Our target was an HPt domain-containing protein from Cytophagales, possibly just one domain of it: MYQLISPQTIIQYFGDDDKEMLQEMVQIILDTNLNDLKHLHPHYEEKDFSSIKKKCHKAKPSMSYVGAVETRKLLEKIESDLENSRPTYEVLLEHIHIIDKELKHFLDNL

The starting binder was this nanobody: EVQLVESGGGLVQPGGSLRLSCAASGFDIDEYIMSWVRQAPGKGLEWIGRIFQQGRVKYNPSLKSLVTISRDNSKNTLYLQMNSLRAEDTATYYCATPIGFGGGDDFDYWGQGTTVTVSS

Computed backbone of the complex, before any changes:
Amino acid sequence: MYQLISPQTIIQYFGDDDKEMLQEMVQIILDTNLNDLKHLHPHYEEKDFSSIKKKCHKAKPSMSYVGAVETRKLLEKIESDLENSRPTYEVLLEHIHIIDKELKHFLDNL
Amino acid sequence: EVQLVESGGGLVQPGGSLRLSCAASGFDIDEYIMSWVRQAPGKGLEWIGRIFQQGRVKYNPSLKSLVTISRDNSKNTLYLQMNSLRAEDTATYYCATPIGFGGGDDFDYWGQGTTVTVSS
Repeated sequence: MYQLISPQTIIQYFGDDDKEMLQEMVQIILDTNLNDLKHLHPHYEEKDFSSIKKKCHKAKPSMSYVGAVETRKLLEKIESDLENSRPTYEVLLEHIHIIDKELKHFLDNL
Repeated sequence: EVQLVESGGGLVQPGGSLRLSCAASGFDIDEYIMSWVRQAPGKGLEWIGRIFQQGRVKYNPSLKSLVTISRDNSKNTLYLQMNSLRAEDTATYYCATPIGFGGGDDFDYWGQGTTVTVSS
């Protein structure tokens, strides 16, 4: 049972006819987008909102491709008010932890 | 503002080649799945192929030997190379993002299309 991602959506976007390619694309999302989002605290402390915006923006399509609709909404909310977004980021971090586990589980069951 | 603008269409003789371009603005094309589709006069849409974020391409098997999809991330531009063109390849060609996950489709962007006419 997946709380935040959708295996059906992942297959809809990437297909199920090449499991090696599907594994590769999901692994890239884990290694790049999710990893970036886990490490925004230093940017908040430095008030480097440009980096926060860039990393949130880059992650939005990937959240759509894995079906993480609610997580994408959090990214949009952060981008809409960067200076006041720290509470929203703490919620996003909870989502990212869950998505990380769910994507790894998805990969294990291919 | 998100925009997709196709160009490079025109009249070409049978057996000829043509390269279409799709210039994107408002987003980075290497962050999205991008597609080429076409519509011949009086016909439905036909999928040509799509390019994924890391550069892998999946093609419609019936067109695989005739087309090549590529992109230039520094120009934020997607390309469709077509070879050995035939009259049946006459169509309007579109670049698009694929339809998003259900219920929300903020990512279903299409260009205006560029017309290719293959005629002697």

Numbering runs sequentially along each chain, with no antibody scheme. Every structure and binding effect I describe was computed, not measured.

The site was mostly helical, with a hydrophobic patch formed by target Tyr13, Phe14, Met21, Met25, Ile28, Ile29 and Tyr65. Around it lay the target's acidic Asp17, Asp18 and Glu24 and its basic Lys58 and Arg72. A script chose the replacements, making each design from the best one so far, which I'll call the parent sequence.

## Design 1

Here's my read on Q53F+Q54F: probably a gain in predicted affinity. In the binder's CDR2, Gln53 had rested on target Met25 and Tyr65, and Gln54 on Met25 and Ile28. Phe53 now reached target Phe14, Ile29 and Tyr65, while Phe54 spread across Phe14, Met21, Glu24, Met25 and Ile28. Aromatic rings presumably suited this greasy surface better than polar amides, though I can't divide the credit. Both replacements were carried forward.

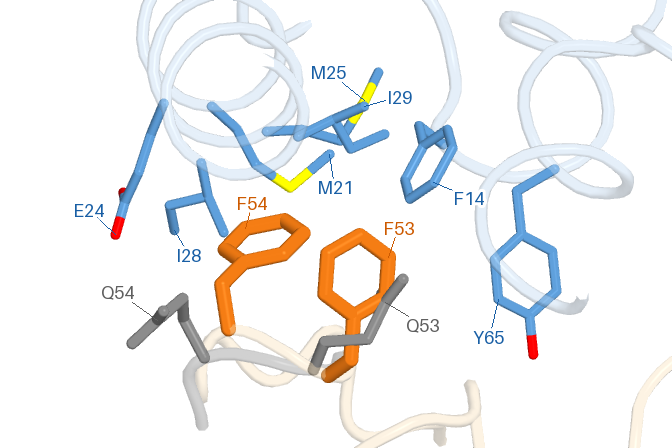
Q53F+Q54F, with old side chains in gray, new ones in orange, and target residues including Phe14, Met25, Ile28 and Tyr65 in blue. These views use one predicted model apiece and draw its polar contacts as dashes; a bond that most other predictions lack is treated as absent in the text.

## Design 2

A quick pass on I33A+F101G: it seemed to hurt predicted binding badly. In CDR1, binder Ile33 had nestled against target Tyr13, Phe14 and Tyr65. Alanine kept the backbone hydrogen bond to Tyr65 but touched only that ring. In CDR3, glycine gave up Phe101's contact with target Tyr13, and binder Glu31 also left target Lys58. Lost hydrophobic packing was the likely cost.

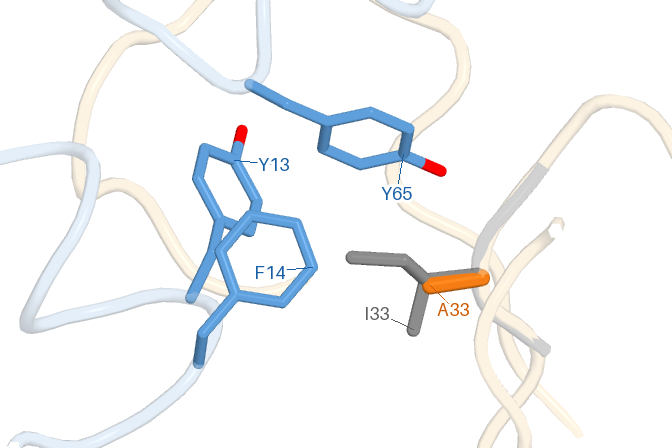
I33A beside target Tyr13, Phe14 and Tyr65.

## Design 3

Once E31D+F54R was made, the modelled interaction was strengthened. Binder Glu31 had simply leaned on target Lys58, whereas the shorter Asp31 also formed a salt bridge with it. Arg54 kept only target Ile28 from the phenylalanine's broad footprint, the pose shifted, and binder Arg56 picked up target Met25. Better charge matching may have outweighed the lost packing. This became the parent sequence.

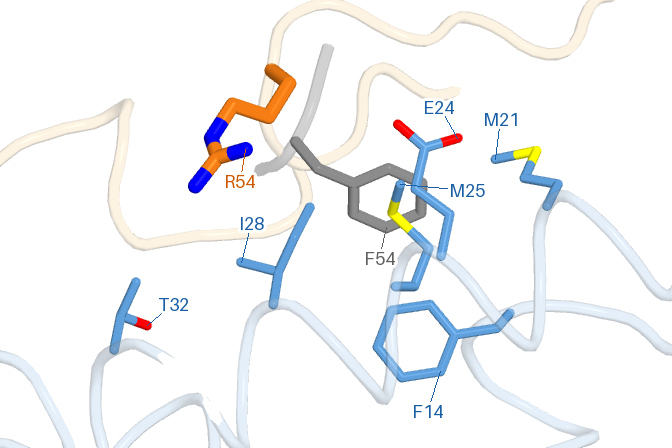
F54R among target Met21, Glu24, Met25 and Ile28.

## Design 4

My read on F53I+F107Y was a probable loss in computed affinity. Binder Phe53 had by now covered target Phe14, Met25, Ile28, Ile29 and Tyr65, but isoleucine reached only Met25 and Ile28. In CDR3, Tyr107 let go of target Arg72, where Phe107 had rested, and the pose moved. Either loss could have mattered.

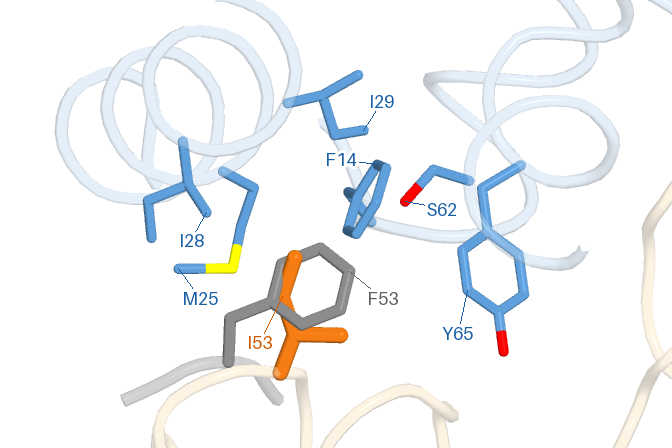
F53I with target Phe14, Met25, Ile28, Ile29 and Tyr65.

## Design 5

I33A+F101G, tried on the newer parent sequence, seemed to hurt predicted binding severely. The pose shifted, and binder Ala33 retained only its backbone hydrogen bond to target Tyr65. Gly101 lost target Tyr13 and merely grazed Ser64 and Arg72. Binder Phe52 gained contact with that tyrosine, apparently too little compensation.

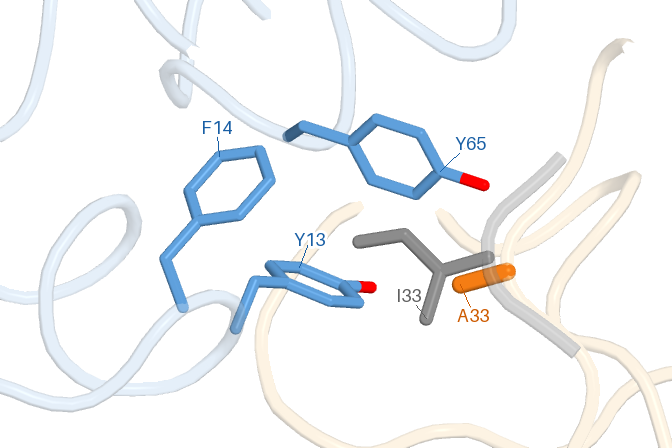
I33A with the rings of target Tyr13, Phe14 and Tyr65.

## Design 6

With F53Q+F101G, the modelled interaction was undermined. Binder Gln53 only brushed the patch that phenylalanine had covered, and Gly101 had no lasting contact in place of target Tyr13. That fit a need for hydrophobic bulk at binder position 53, although two rings were removed at once.

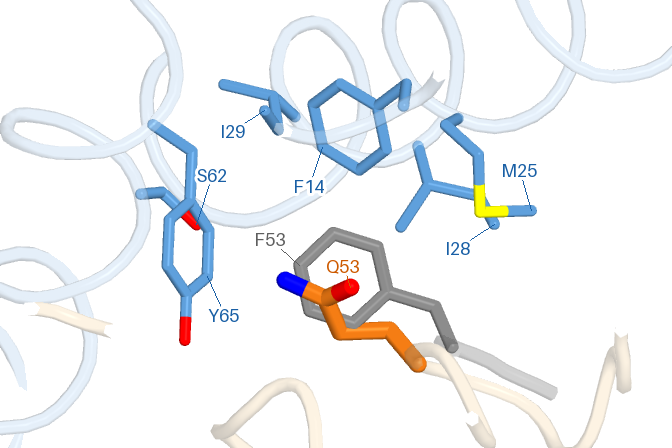
F53Q near target Phe14, Met25, Ser62 and Tyr65.

## Design 7

Here's my read on R56W+G100W: probably no real difference in predicted affinity. Binder Arg56 had formed salt bridges with target Asp18 and Glu24 while lying on Met21 and Met25. Tryptophan kept both methionines and hydrogen-bonded to Glu24, suggesting that the charge was replaceable. Binder Trp100 gained packing and a backbone hydrogen bond with target Tyr13 as binder Phe101 lost its contact there. The parent sequence stayed.

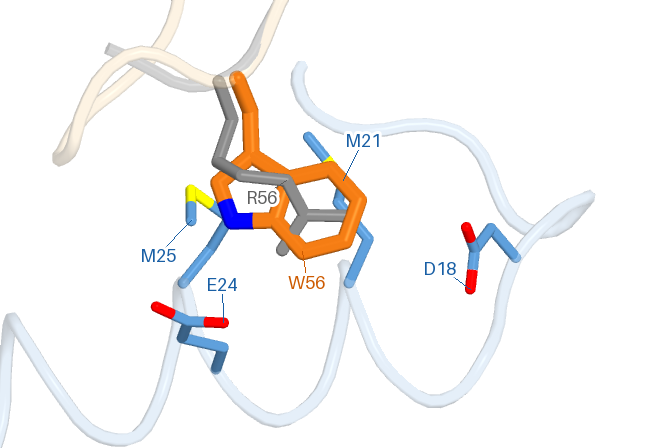
R56W with target Asp18, Met21, Glu24 and Met25.

## Design 8

A quick pass on F27T+D31V: it seemed binding-neutral in the prediction. Binder Val31 still touched target Lys58 but could form no salt bridge. Thr27 hydrogen-bonded to target His57, where Phe27 had lacked a stable partner, and binder Pro98 gained a backbone hydrogen bond to target Tyr13. Gains and losses may have cancelled, and neither replacement was kept.

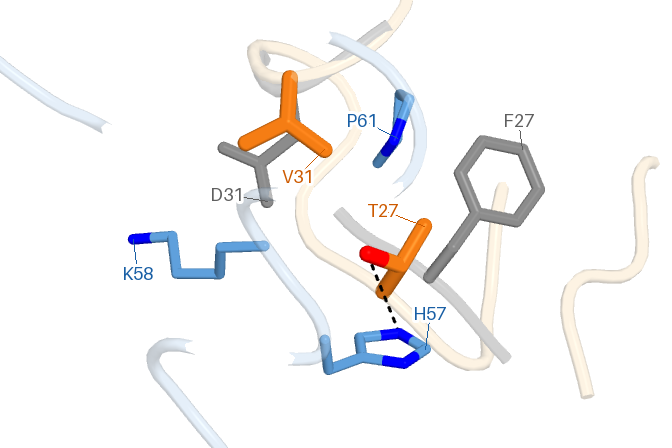
F27T+D31V near target His57, Lys58 and Pro61.

## Design 9

Once R56G+F101W was made, the computed interaction weakened. Glycine surrendered binder Arg56's salt bridges and methionine contacts. In a shifted pose, Trp101 sat on target Thr9 and Val69 instead of Tyr13. I suspect the new packing could not repay the loss at position 56.

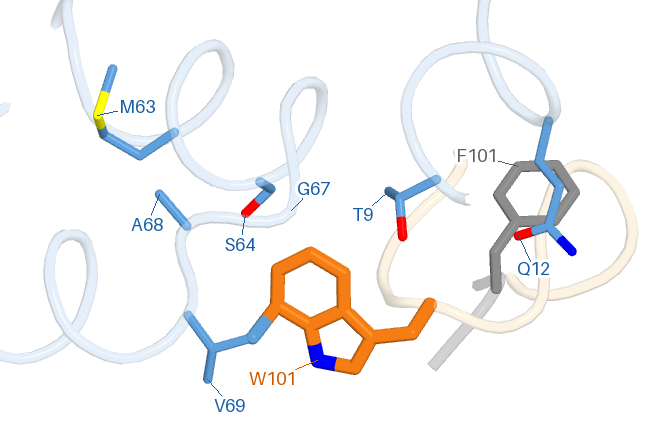
F101W with target Thr9, Gln12, Ser64 and Val69.

## Design 10

I read R54I+F101H as probably no real change in predicted affinity. Binder Ile54 added target Met21, Glu24 and Met25 to Ile28, but its neighbours Phe52, Phe53 and Arg56 each lost some packing, perhaps offsetting that. His101 left target Tyr13 and only skimmed Arg72 and Glu76. The parent sequence was retained.

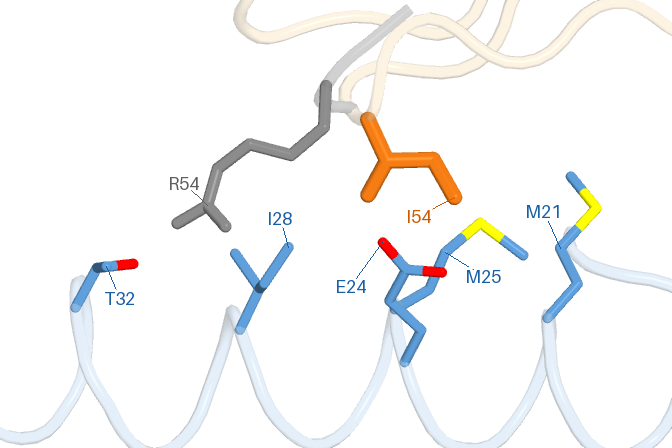
R54I against target Met21, Glu24, Met25 and Ile28.

## Design 11

I33F+D105E seemed neutral for modelled binding. Binder Phe33 preserved isoleucine's contacts with target Tyr13, Phe14 and Tyr65, while Glu105 lost Asp105's faint touch on Tyr13. Binder Phe53 slipped off target Phe14. A larger hydrophobic residue at position 33 thus looked tolerable, but the pair was not adopted.

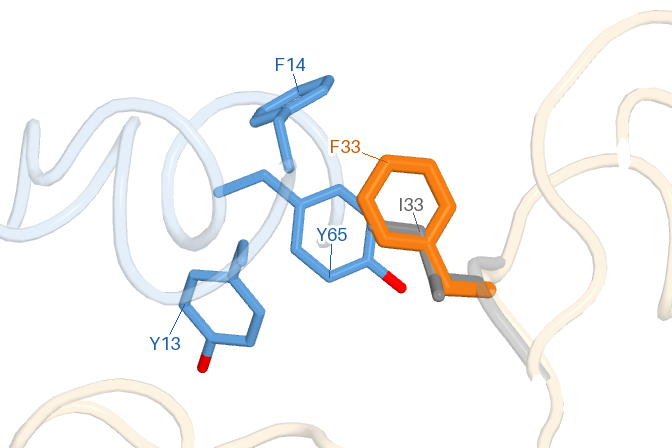
I33F among target Tyr13, Phe14 and Tyr65.

## Design 12

With F52D+R56N, the predicted interaction was severely undermined. Binder Phe52 had lain against target Phe14, Met21 and Met25, and Arg56 had paired with Asp18 and Glu24. The new binder could not be placed reliably, so I have no contacts to compare. Putting a carboxylate against a hydrophobic patch would plausibly be costly.

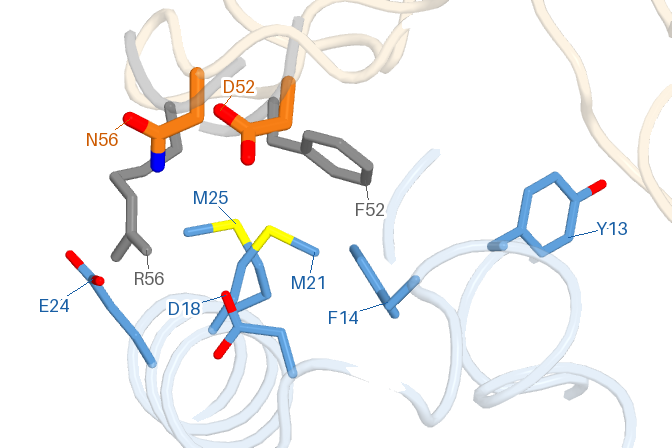
F52D+R56N with target Phe14, Asp18, Met21, Glu24 and Met25.

## Design 13

My read on Y32I+P98F was probably no real difference in computed affinity. Binder Ile32 still met target Pro61, and Phe98 still met Tyr13. The pose shifted, and binder Ile33 and Phe101 lost that tyrosine, perhaps with the new ring compensating. Neither replacement went forward.

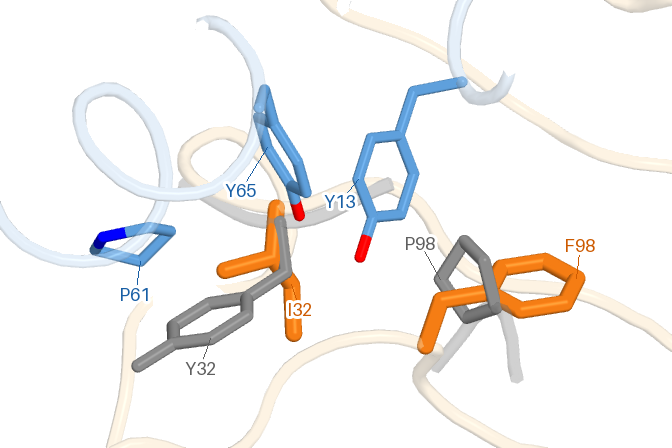
Y32I+P98F beside target Tyr13, Pro61 and Tyr65.

## Design 14

A quick pass on I33H+R56A: it seemed to hurt predicted binding greatly. Binder His33 kept isoleucine's contacts, though a polar ring may have been less welcome among the target's aromatics. Ala56 held only target Met21, without salt bridges, and in the altered pose binder Phe53 lost target Tyr65. Either replacement could have been responsible.

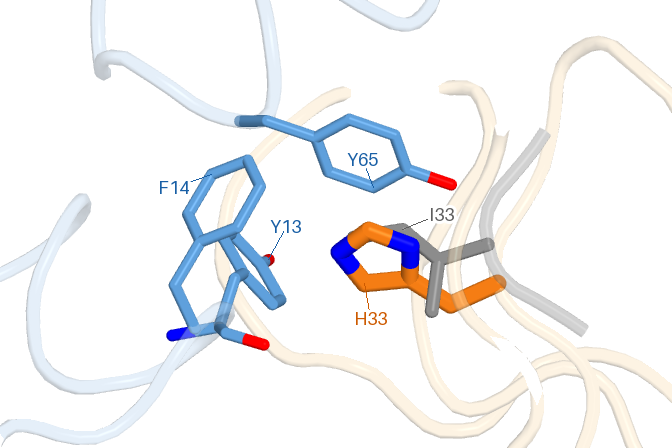
I33H with target Tyr13, Phe14 and Tyr65.

## Design 15

Once D31E+R54E was made, the modelled interaction was sharply weakened. Binder Glu31 maintained the salt bridge to target Lys58. Glu54 touched target Met25 and Ile28 but brought its negative charge close to Glu24, and the pose moved. Repulsion was the likeliest explanation, since phenylalanine, arginine and isoleucine had all been accommodated there.

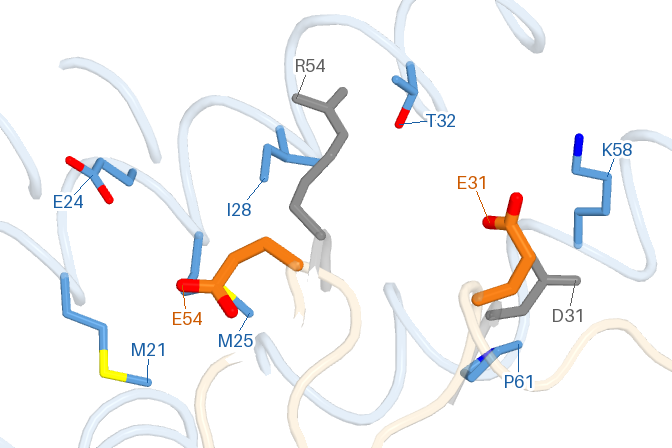
D31E+R54E with target Glu24, Met25, Ile28 and Lys58.

## Design 16

Here's my read on I29L+I33L: probably a gain in predicted affinity. Binder position 29 made no lasting target contact before or after. Leu33 met target Tyr13, Phe14 and Tyr65 just as isoleucine had, backbone hydrogen bond included, while binder Phe101 lost Tyr13. The contacts did not explain the gain, though leucine's different branching may have fitted better. This became the parent sequence.

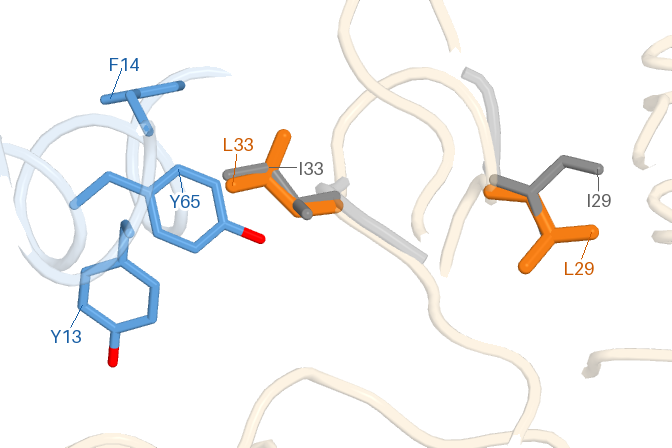
I29L+I33L with target Tyr13, Phe14 and Tyr65.

## Design 17

D31E+D106Q seemed to leave computed binding about where it was. Binder Glu31 stayed against target Lys58 without the salt bridge, and position 106 had no stable target partner either way. That suggested the bridge contributed little. The parent sequence stood.

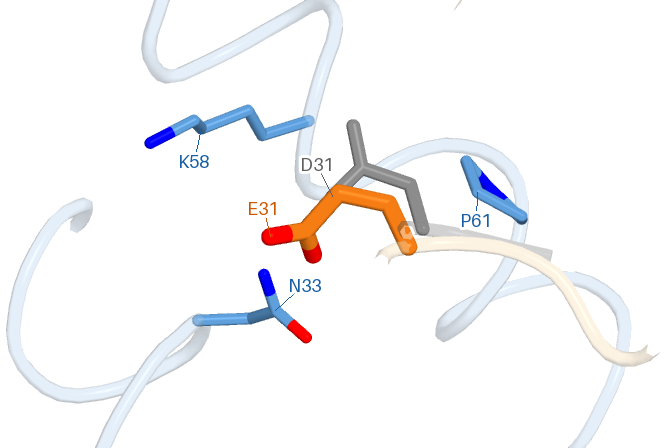
D31E near target Asn33, Lys58 and Pro61.

## Design 18

With L33I+F53Q, the predicted interaction was heavily undermined. Binder Ile33 reproduced leucine's contacts, but Gln53 traded the ring's broad packing for glancing touches on target Phe14, Met25, Ser62 and Tyr65. The contacts pointed to position 53, although undoing the leucine may have added to the loss.

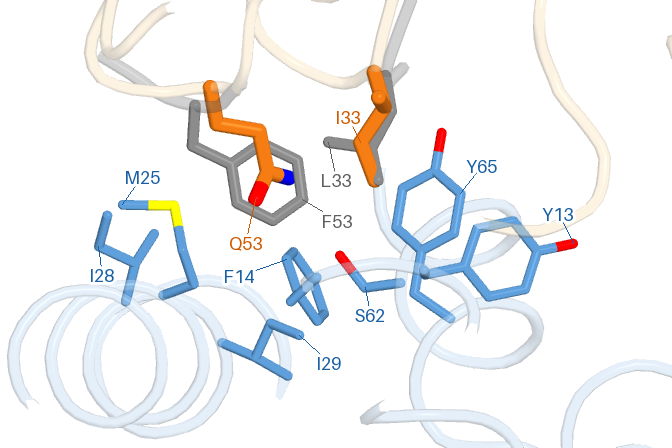
L33I+F53Q among target Tyr13, Phe14, Met25, Ile28 and Tyr65.

## Design 19

I read R50L+F53V as a probable large loss in modelled affinity. Binder Arg50 had hydrogen-bonded to the backbone of target Tyr13, which a leucine side chain cannot do, and valine offered far less surface than Phe53. No trustworthy pose emerged, so those remained chemical inferences, and the parent sequence was kept.

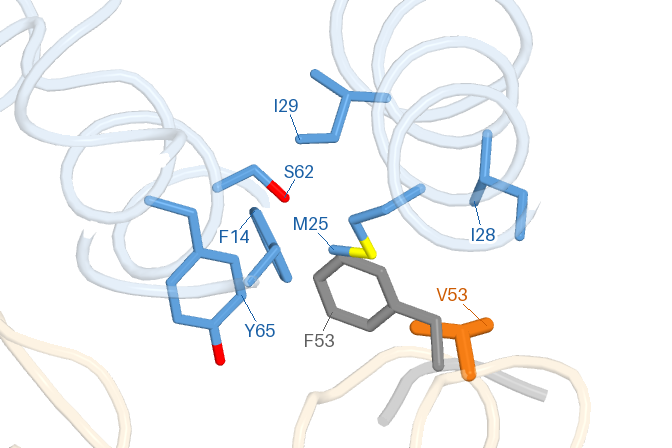
F53V with target Phe14, Met25, Ile28, Ile29 and Tyr65.

## What the predictions favored

The best overall was design 16, predicted to bind far better than the start. It carried I29L+E31D+I33L+Q53F+Q54R, giving this sequence: EVQLVESGGGLVQPGGSLRLSCAASGFDLDDYLMSWVRQAPGKGLEWIGRIFFRGRVKYNPSLKSLVTISRDNSKNTLYLQMNSLRAEDTATYYCATPIGFGGGDDFDYWGQGTTVTVSS

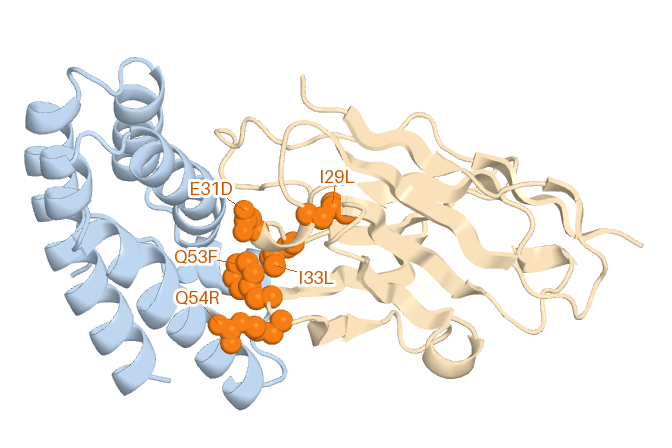
The final complex, with the target pale blue, the binder pale orange, and side chains that differ from the start as orange spheres.

So what did this target want? Replacements came in pairs, so each lesson is an inference, but the predictions favored a hydrophobic core at binder positions 33, 52 and 53. Leucine at 33 lay against target Tyr13, Phe14 and Tyr65, with isoleucine and phenylalanine also workable, and phenylalanines at 52 and 53 covered the patch around target Phe14 and Met25.

Around that core, they favored a large side chain at binder position 56, arginine or tryptophan, that could lie on the target's methionines and bond to Glu24. Position 54 accepted arginine or a hydrophobic residue. Binder Arg50 and Lys58 bonded to the target backbone, the latter also pairing with target Asp17, though neither was tested alone. Binder position 31 was forgiving, and Phe101's contact with target Tyr13 appeared dispensable.

The predictions argued against alanine or histidine at binder position 33, smaller or polar residues at 52 and 53, short side chains at 56, and a negative charge at 54 beside target Glu24.